User: A phenylalanine flanked by leucines and charged side chains marks this site on PilG, from Pseudomonas aeruginosa. How does my 64-residue minibinder meet it?

Target: MEQQSDGLKVMVIDDSKTIRRTAETLLKKVGCDVITAIDGFDALAKIADTHPNIIFVDIMMPRLDGYQTCALIKNNSAFKSTPVIMLSSKDGLFDKAKGRIVGSDQYLTKPFSKEELLGAIKAHVPSFTPVDAVS

Starting binder: SRRMRERFKRKMQKEFDEYDRAYKKIEREAGLRSKKETERMLDKLDREFVSIASAIWDRYVRQQ

The predicted pose of the binder on its target:
Amino acid sequence: MEQQSDGLKVMVIDDSKTIRRTAETLLKKVGCDVITAIDGFDALAKIADTHPNIIFVDIMMPRLDGYQTCALIKNNSAFKSTPVIMLSSKDGLFDKAKGRIVGSDQYLTKPFSKEELLGAIKAHVPSFTPVDAVS
Amino acid sequence: SRRMRERFKRKMQKEFDEYDRAYKKIEREAGLRSKKETERMLDKLDREFVSIASAIWDRYVRQQ
């Protein structure tokens, strides 16, 4: 039996393999189609191919950082309406002003819980109904 | 295509490398200027990079 591909497309952009795999595992369990990207360049190419419904992007990446990635997404008419959630370190309070300048929709502090991740998706994609996540 | 994706990434990498060099130079020379002037220069550089990178990406998106 082949899985129907109508699940929510969630992109996770982080240079940490551990973060990408953890997010992928969690989101797949609730019925999401997960797209991972290792950096901003990889993400931009994959966004064009897959058109994700929501994007999570790590702020602190070594090349194109999360702020720059968000700014580019929001500056493109095809993708500016796609929710972009920033993933920040514990002292990410200094990042709030820059987040607003680049047009991010929300941010989460790492480490984040399953509930925080799913809550952010539900807040910005109202049609999202996670499978078995309500348990 | 794979060829188009590689060309896109290469062009983006080139523009980012130029931006990064300019950014680091401004930071290295921050002592030559007020903090406010340095911030203004970095902000202008950021906006210019976003403009150039956006054009490259928009072209790539339209090709998909």

Expert: The binder's first helix covers that residue, target Phe41, while its second runs past target Leu72 and Phe79. All structures and binding changes here are computed, with nothing measured experimentally.

User: What do W57F and D58H do?

Expert: In the second helix, Trp57 hydrogen-bonds to target Leu44's backbone and touches Leu44, Ile47, Leu72, Ile73, Asn76 and Phe79. Binder Asp58 hydrogen-bonds to target Asn76. Predicted affinity is higher, making this mutant the baseline. Phe57 keeps target Leu44, Leu72, Asn76 and Phe79, while binder His58 grazes that asparagine. The smaller ring may fit more easily, but neither mutation is isolated.

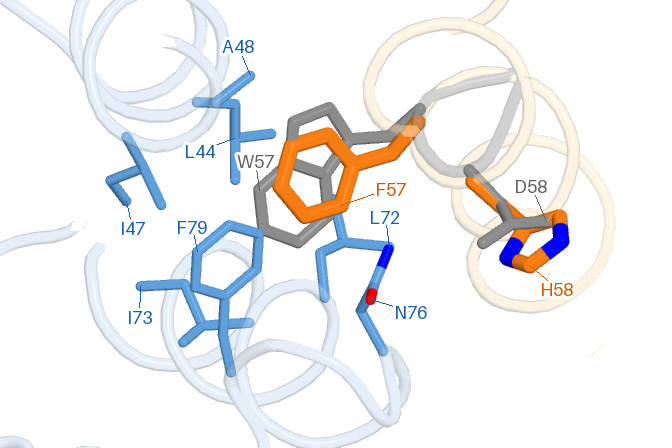
W57F and D58H near target Leu44, Asn76 and Phe79, with old side chains gray, new ones orange and target residues blue. Throughout, dashed lines are the polar contacts of just the one model drawn; the description keeps to bonds found in a majority of the models.

User: And A53I with H58T?

Expert: Ala53 rests against target Leu72, and His58 skims target Asn76. Predicted affinity is lower, so both are dropped. Ile53 keeps its partner and Thr58 hydrogen-bonds to the asparagine, but binder Arg5 loses its salt bridge to target Asp49. These beta-branched residues may suit the helix poorly.

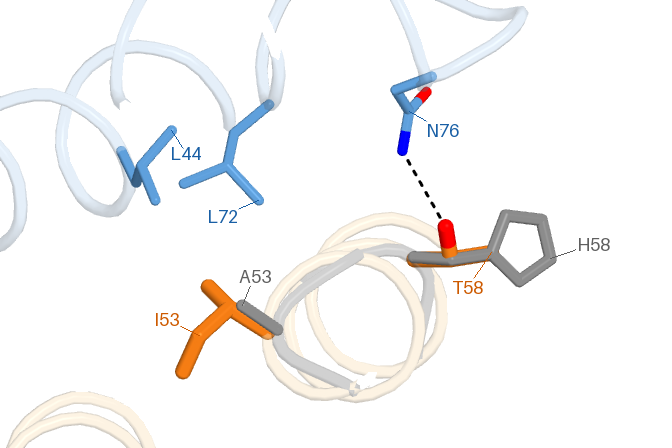
A53I and H58T beside target Leu72 and Asn76.

User: What about V50I with H58A?

Expert: Val50 only brushes target Leu72 and Asn75, as His58 does target Asn76. This mutant has slightly higher predicted affinity and becomes the baseline. Ile50 nestles against target Gln68 and Leu72, while Ala58 stays marginal. Fuller packing or alanine's helix preference could contribute.

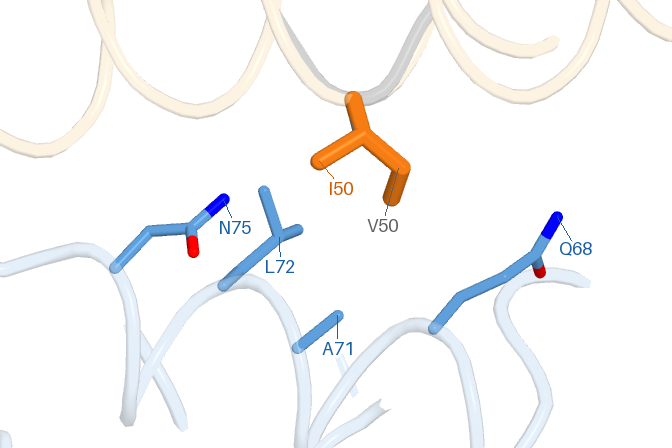
V50I among target Gln68, Leu72 and Asn75.

User: How does R5M fare?

Expert: Arg5, in the first helix, touches target Ala45 and pairs with Asp49. Predicted affinity is about the same, so the baseline stands. Methionine keeps the alanine contact without the salt bridge, suggesting that bridge is dispensable.

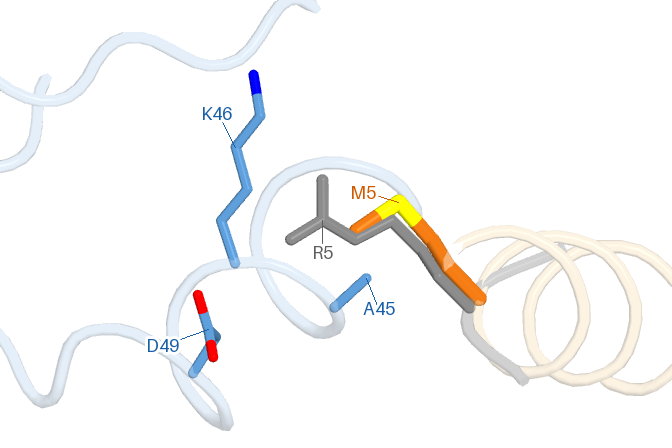
R5M near target Ala45 and Asp49.

User: And Q64K?

Expert: The binder's terminal Gln64 lies against target Ala48. Predicted affinity hardly moves, and glutamine stays. Lysine adds a salt bridge to target Asp49, perhaps too exposed to water to matter.

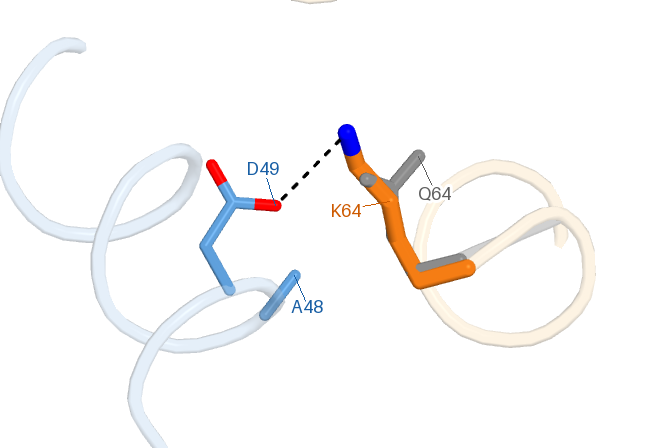
Q64K beside target Ala48 and Asp49.

User: What happens with K9L and K24R?

Expert: In the first helix, Lys9 forms a salt bridge with target Asp42, while Lys24 has no stable target partner. Predicted affinity is similar, so neither is kept. Leu9 meets target Phe41, possibly trading charge pairing for comparable hydrophobic contact. Binder Arg24 remains unengaged.

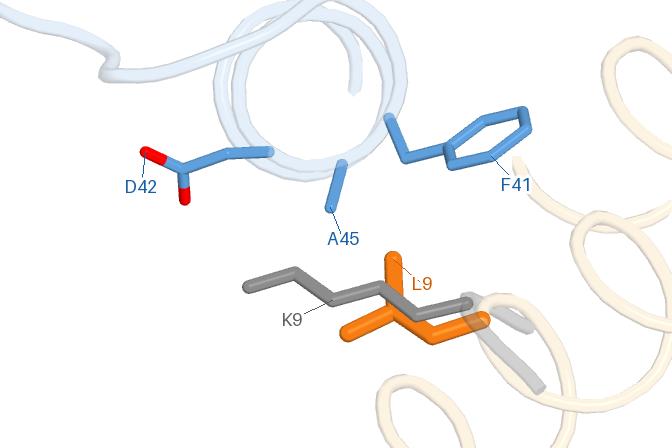
K9L near target Phe41 and Asp42.

User: And K9L with Q64I?

Expert: Lys9 pairs with target Asp42, and Gln64 touches target Ala48. With predicted affinity essentially unchanged, the baseline holds. Leu9 again finds target Phe41, and Ile64 spans target Ala48 and Asp49. Binder Arg5 picks up target Asp42, which may compensate for the missing lysine.

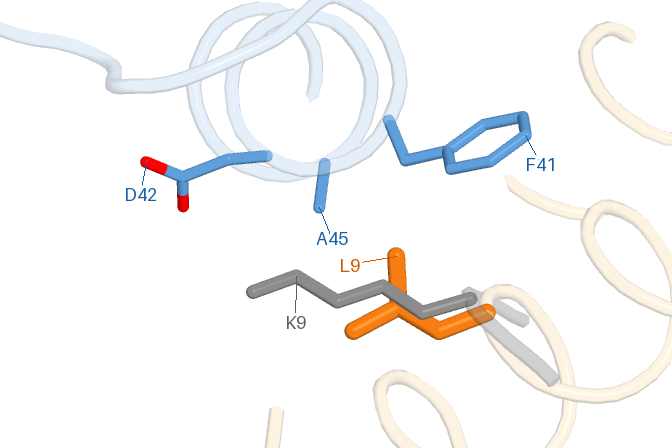
K9L with target Phe41, Asp42 and Ala45.

User: What does R5K do?

Expert: Arg5 contacts target Ala45 and Asp49. Predicted affinity stays level, and arginine remains. Lysine preserves both the packing and the salt bridge, as its similar charge and length would suggest.

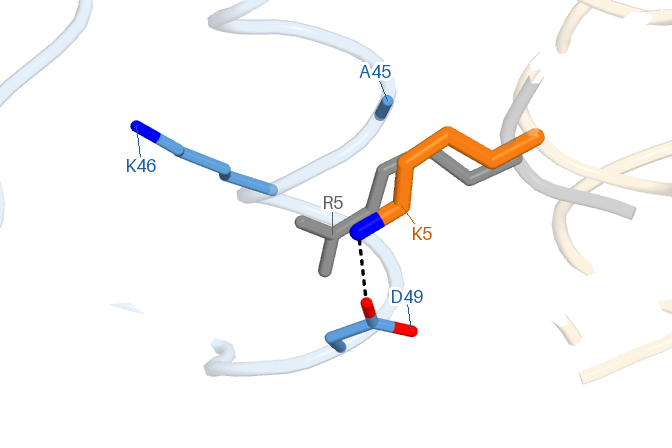
R5K beside target Ala45 and Asp49.

User: How about A53M with S54Y?

Expert: Ala53 touches target Leu72, and neighboring Ser54 hydrogen-bonds to target Asn75. Little changes in predicted affinity, so neither carries forward. Met53 keeps the leucine, while Tyr54 lies against the asparagine and bonds to its backbone. Binder Phe16 and Phe49 both lose target Leu64, possibly offsetting any gain.

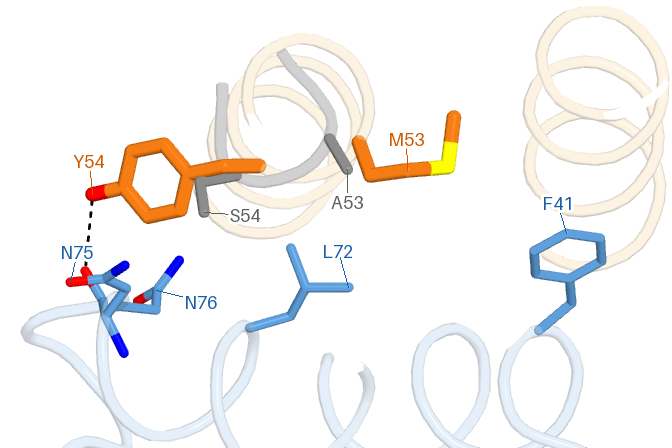
A53M and S54Y near target Leu72 and Asn75.

User: And M12L with V61L?

Expert: Met12 sits on target Phe41, and Val61 on target Phe79. Predicted affinity is comparable, leaving the baseline in place. Both leucines keep those partners, and Leu61 also reaches target Ala48 and Asn76. The original hydrophobic side chains may already suffice.

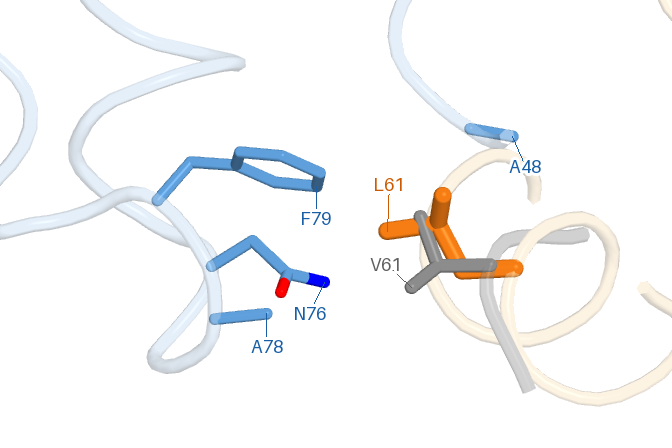
V61L among target Ala48, Asn76 and Phe79.

User: What if R5K and K9L are combined?

Expert: Arg5 and Lys9 pair with target Asp49 and Asp42, respectively. The mutant shows no real shift in predicted affinity and is set aside. Both bridges disappear, leaving Lys5 on target Ala45 and Leu9 on target Phe41. Nonpolar contact seems an adequate substitute here.

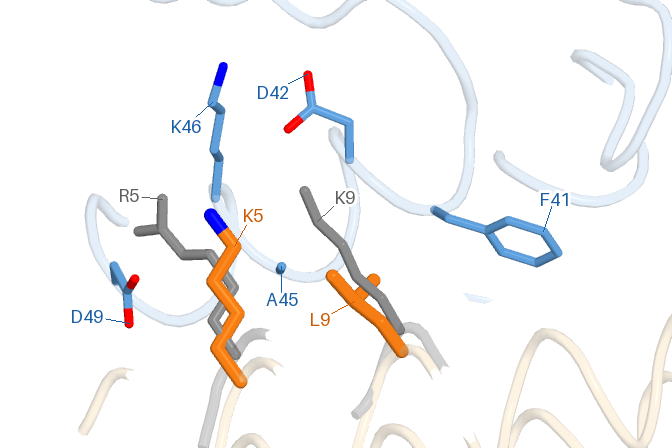
R5K and K9L near target Phe41, Asp42 and Asp49.

User: What about F57V?

Expert: Phe57 lies against target Leu44, Asn76 and Phe79. Predicted affinity is probably lower, so phenylalanine stays. Valine reaches only the leucine and is likely too short to span this patch.

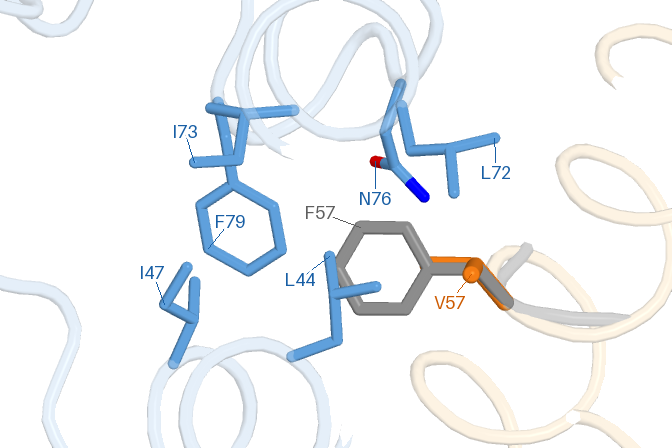
F57V amid target Leu44, Asn76 and Phe79.

User: And Q13H?

Expert: Gln13, in the first helix, touches target Phe41 and hydrogen-bonds to Arg63. Higher predicted affinity makes this mutant the baseline. Histidine keeps both interactions, binder Asp17 gains a salt bridge to target Arg63, and binder Tyr60 bonds to target Ala45's backbone. Each added contact also appears in a mutant with no gain, so the rigid ring's fit against the phenylalanine may matter more.

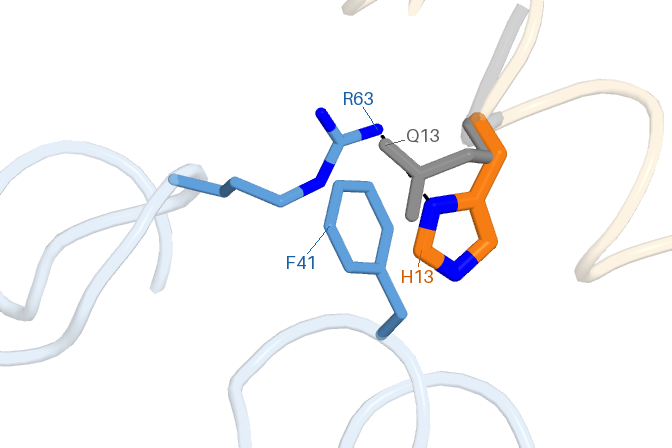
Q13H beside target Phe41 and Arg63.

User: How does K9L with R47D fare?

Expert: Lys9 now touches target Phe41 and Ala45 while pairing with Asp42. Binder Arg47, in the second helix, has no lasting target contact. Predicted affinity is much the same, and neither is adopted. Leu9 keeps only the phenylalanine. Binder Asp47 also stays unengaged, which may explain why the charge reversal is tolerated.

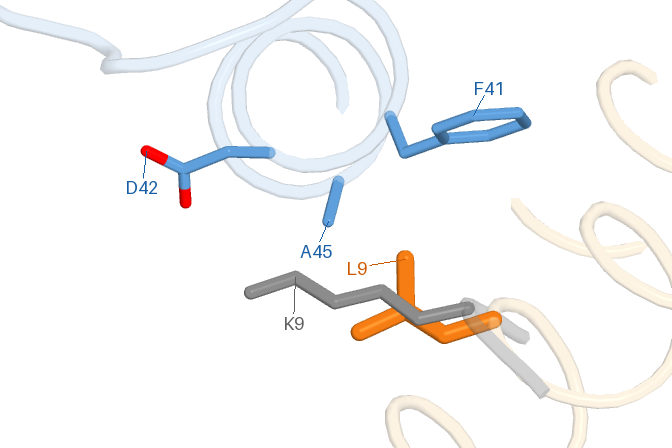
K9L alongside target Phe41, Asp42 and Ala45.

User: What does A53M do alone?

Expert: Ala53 rests on target Leu72. Predicted affinity holds steady, so alanine stays. Methionine keeps that contact, while binder Met12 gains target Leu44 and binder Phe16 loses target Leu64. A longer, flexible side chain apparently fits without net benefit.

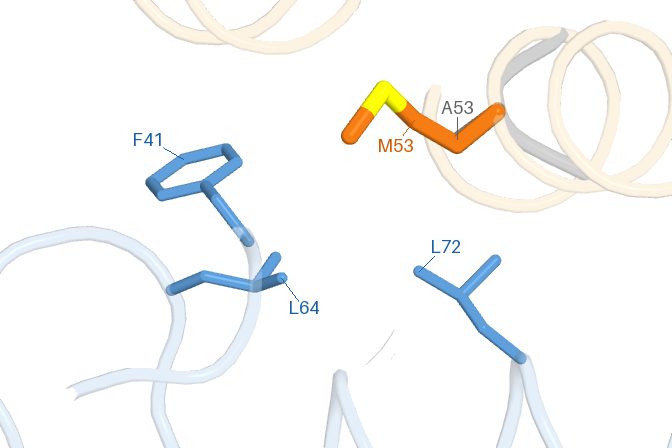
A53M near target Phe41, Leu64 and Leu72.

User: And F49V?

Expert: Phe49, in the second helix, covers Leu64 in a target loop. This mutant's predicted affinity is lower, and it is discarded. Valine makes no stable target contact. Binder Phe16 also loses target Arg63, and binder Tyr19 its hydrogen bond to target Gln68, suggesting that the ring supports nearby interactions.

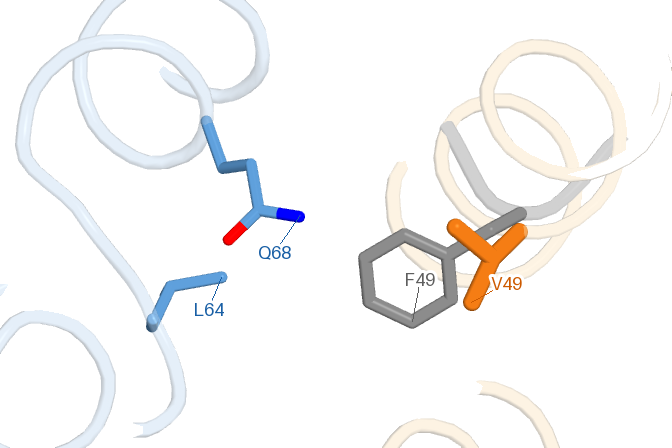
F49V with target Leu64 and Gln68.

User: What about K9L with F57Y?

Expert: Lys9 contacts target Phe41, Asp42 and Ala45, while Phe57 meets target Leu44, Asn76 and Phe79. Predicted affinity is roughly unchanged, and the baseline stands. Leu9 retains target Phe41. Tyr57 keeps the ring's partners and hydrogen-bonds to target Leu44's backbone, as tryptophan does in the starting binder. Aromatic packing seems to count for more than that bond.

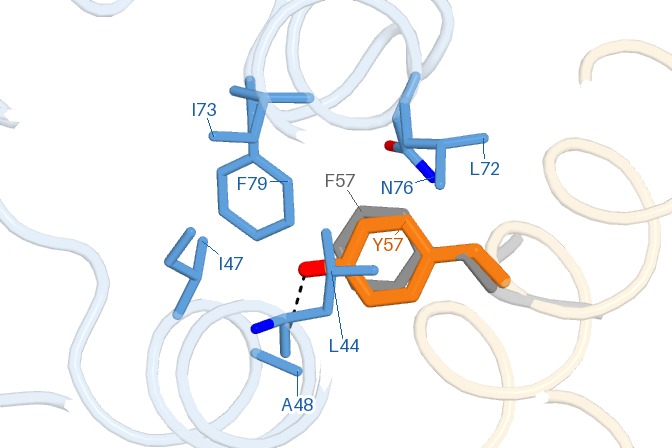
F57Y among target Leu44, Asn76 and Phe79.

User: And F16Y with Y60W?

Expert: First-helix Phe16 touches target Phe41, Arg63 and Leu64. Second-helix Tyr60 covers target Ala45 and Ala48, bonding to the former's backbone. Predicted affinity barely differs, so neither is kept. Both new rings preserve those contacts, and Tyr16 adds a hydrogen bond to target Arg63's backbone, perhaps merely replacing one with water.

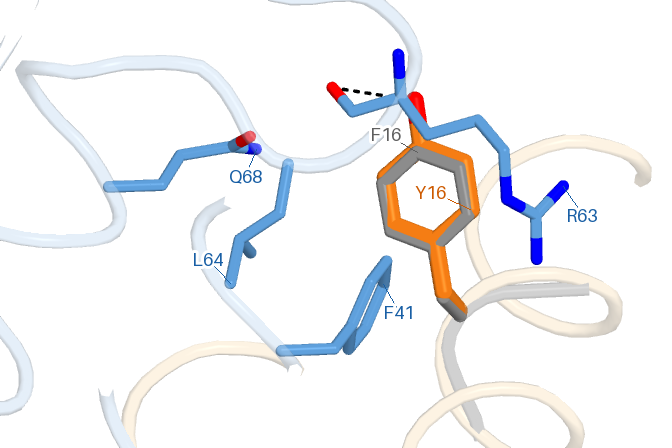
F16Y beside target Phe41, Arg63 and Leu64.

User: Which design comes out best?

Expert: The baseline carrying Q13H, V50I, W57F and D58A, whose predicted affinity is far higher than the starting binder's.

Final binder: SRRMRERFKRKMHKEFDEYDRAYKKIEREAGLRSKKETERMLDKLDREFISIASAIFARYVRQQ

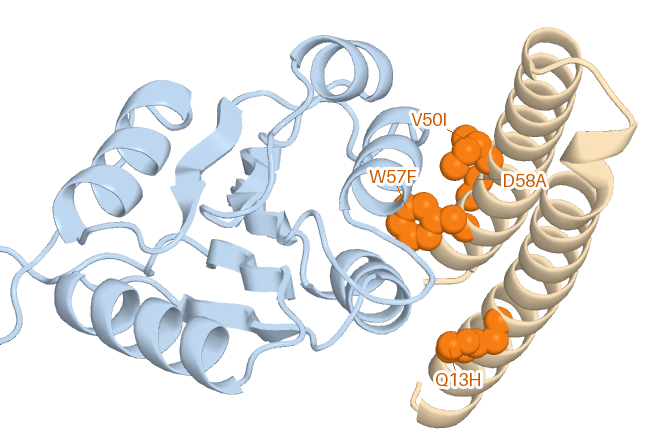
The final complex, with the target pale blue, the binder pale orange and side chains that differ from the start as orange spheres.

User: What does this target want from a binder?

Expert: The predictions favor rings over its hydrophobic patches: binder Phe49 on target Leu64, and phenylalanine or tyrosine at binder position 57 across target Leu44 and Phe79. Around target Phe41 and Arg63, they favor binder His13, accompanied by a hydrophobic residue at 12 and an aromatic one at 16. Binder Ile50 and Ala53 suit target Leu72, though the isoleucine's slight gain comes jointly with Ala58.

They argue against valine at binder position 49, probably also at 57, and against combining Ile53 with Thr58. Binder positions 5, 9 and 64 are tolerant, and adding or removing their salt bridges makes little difference to predicted affinity.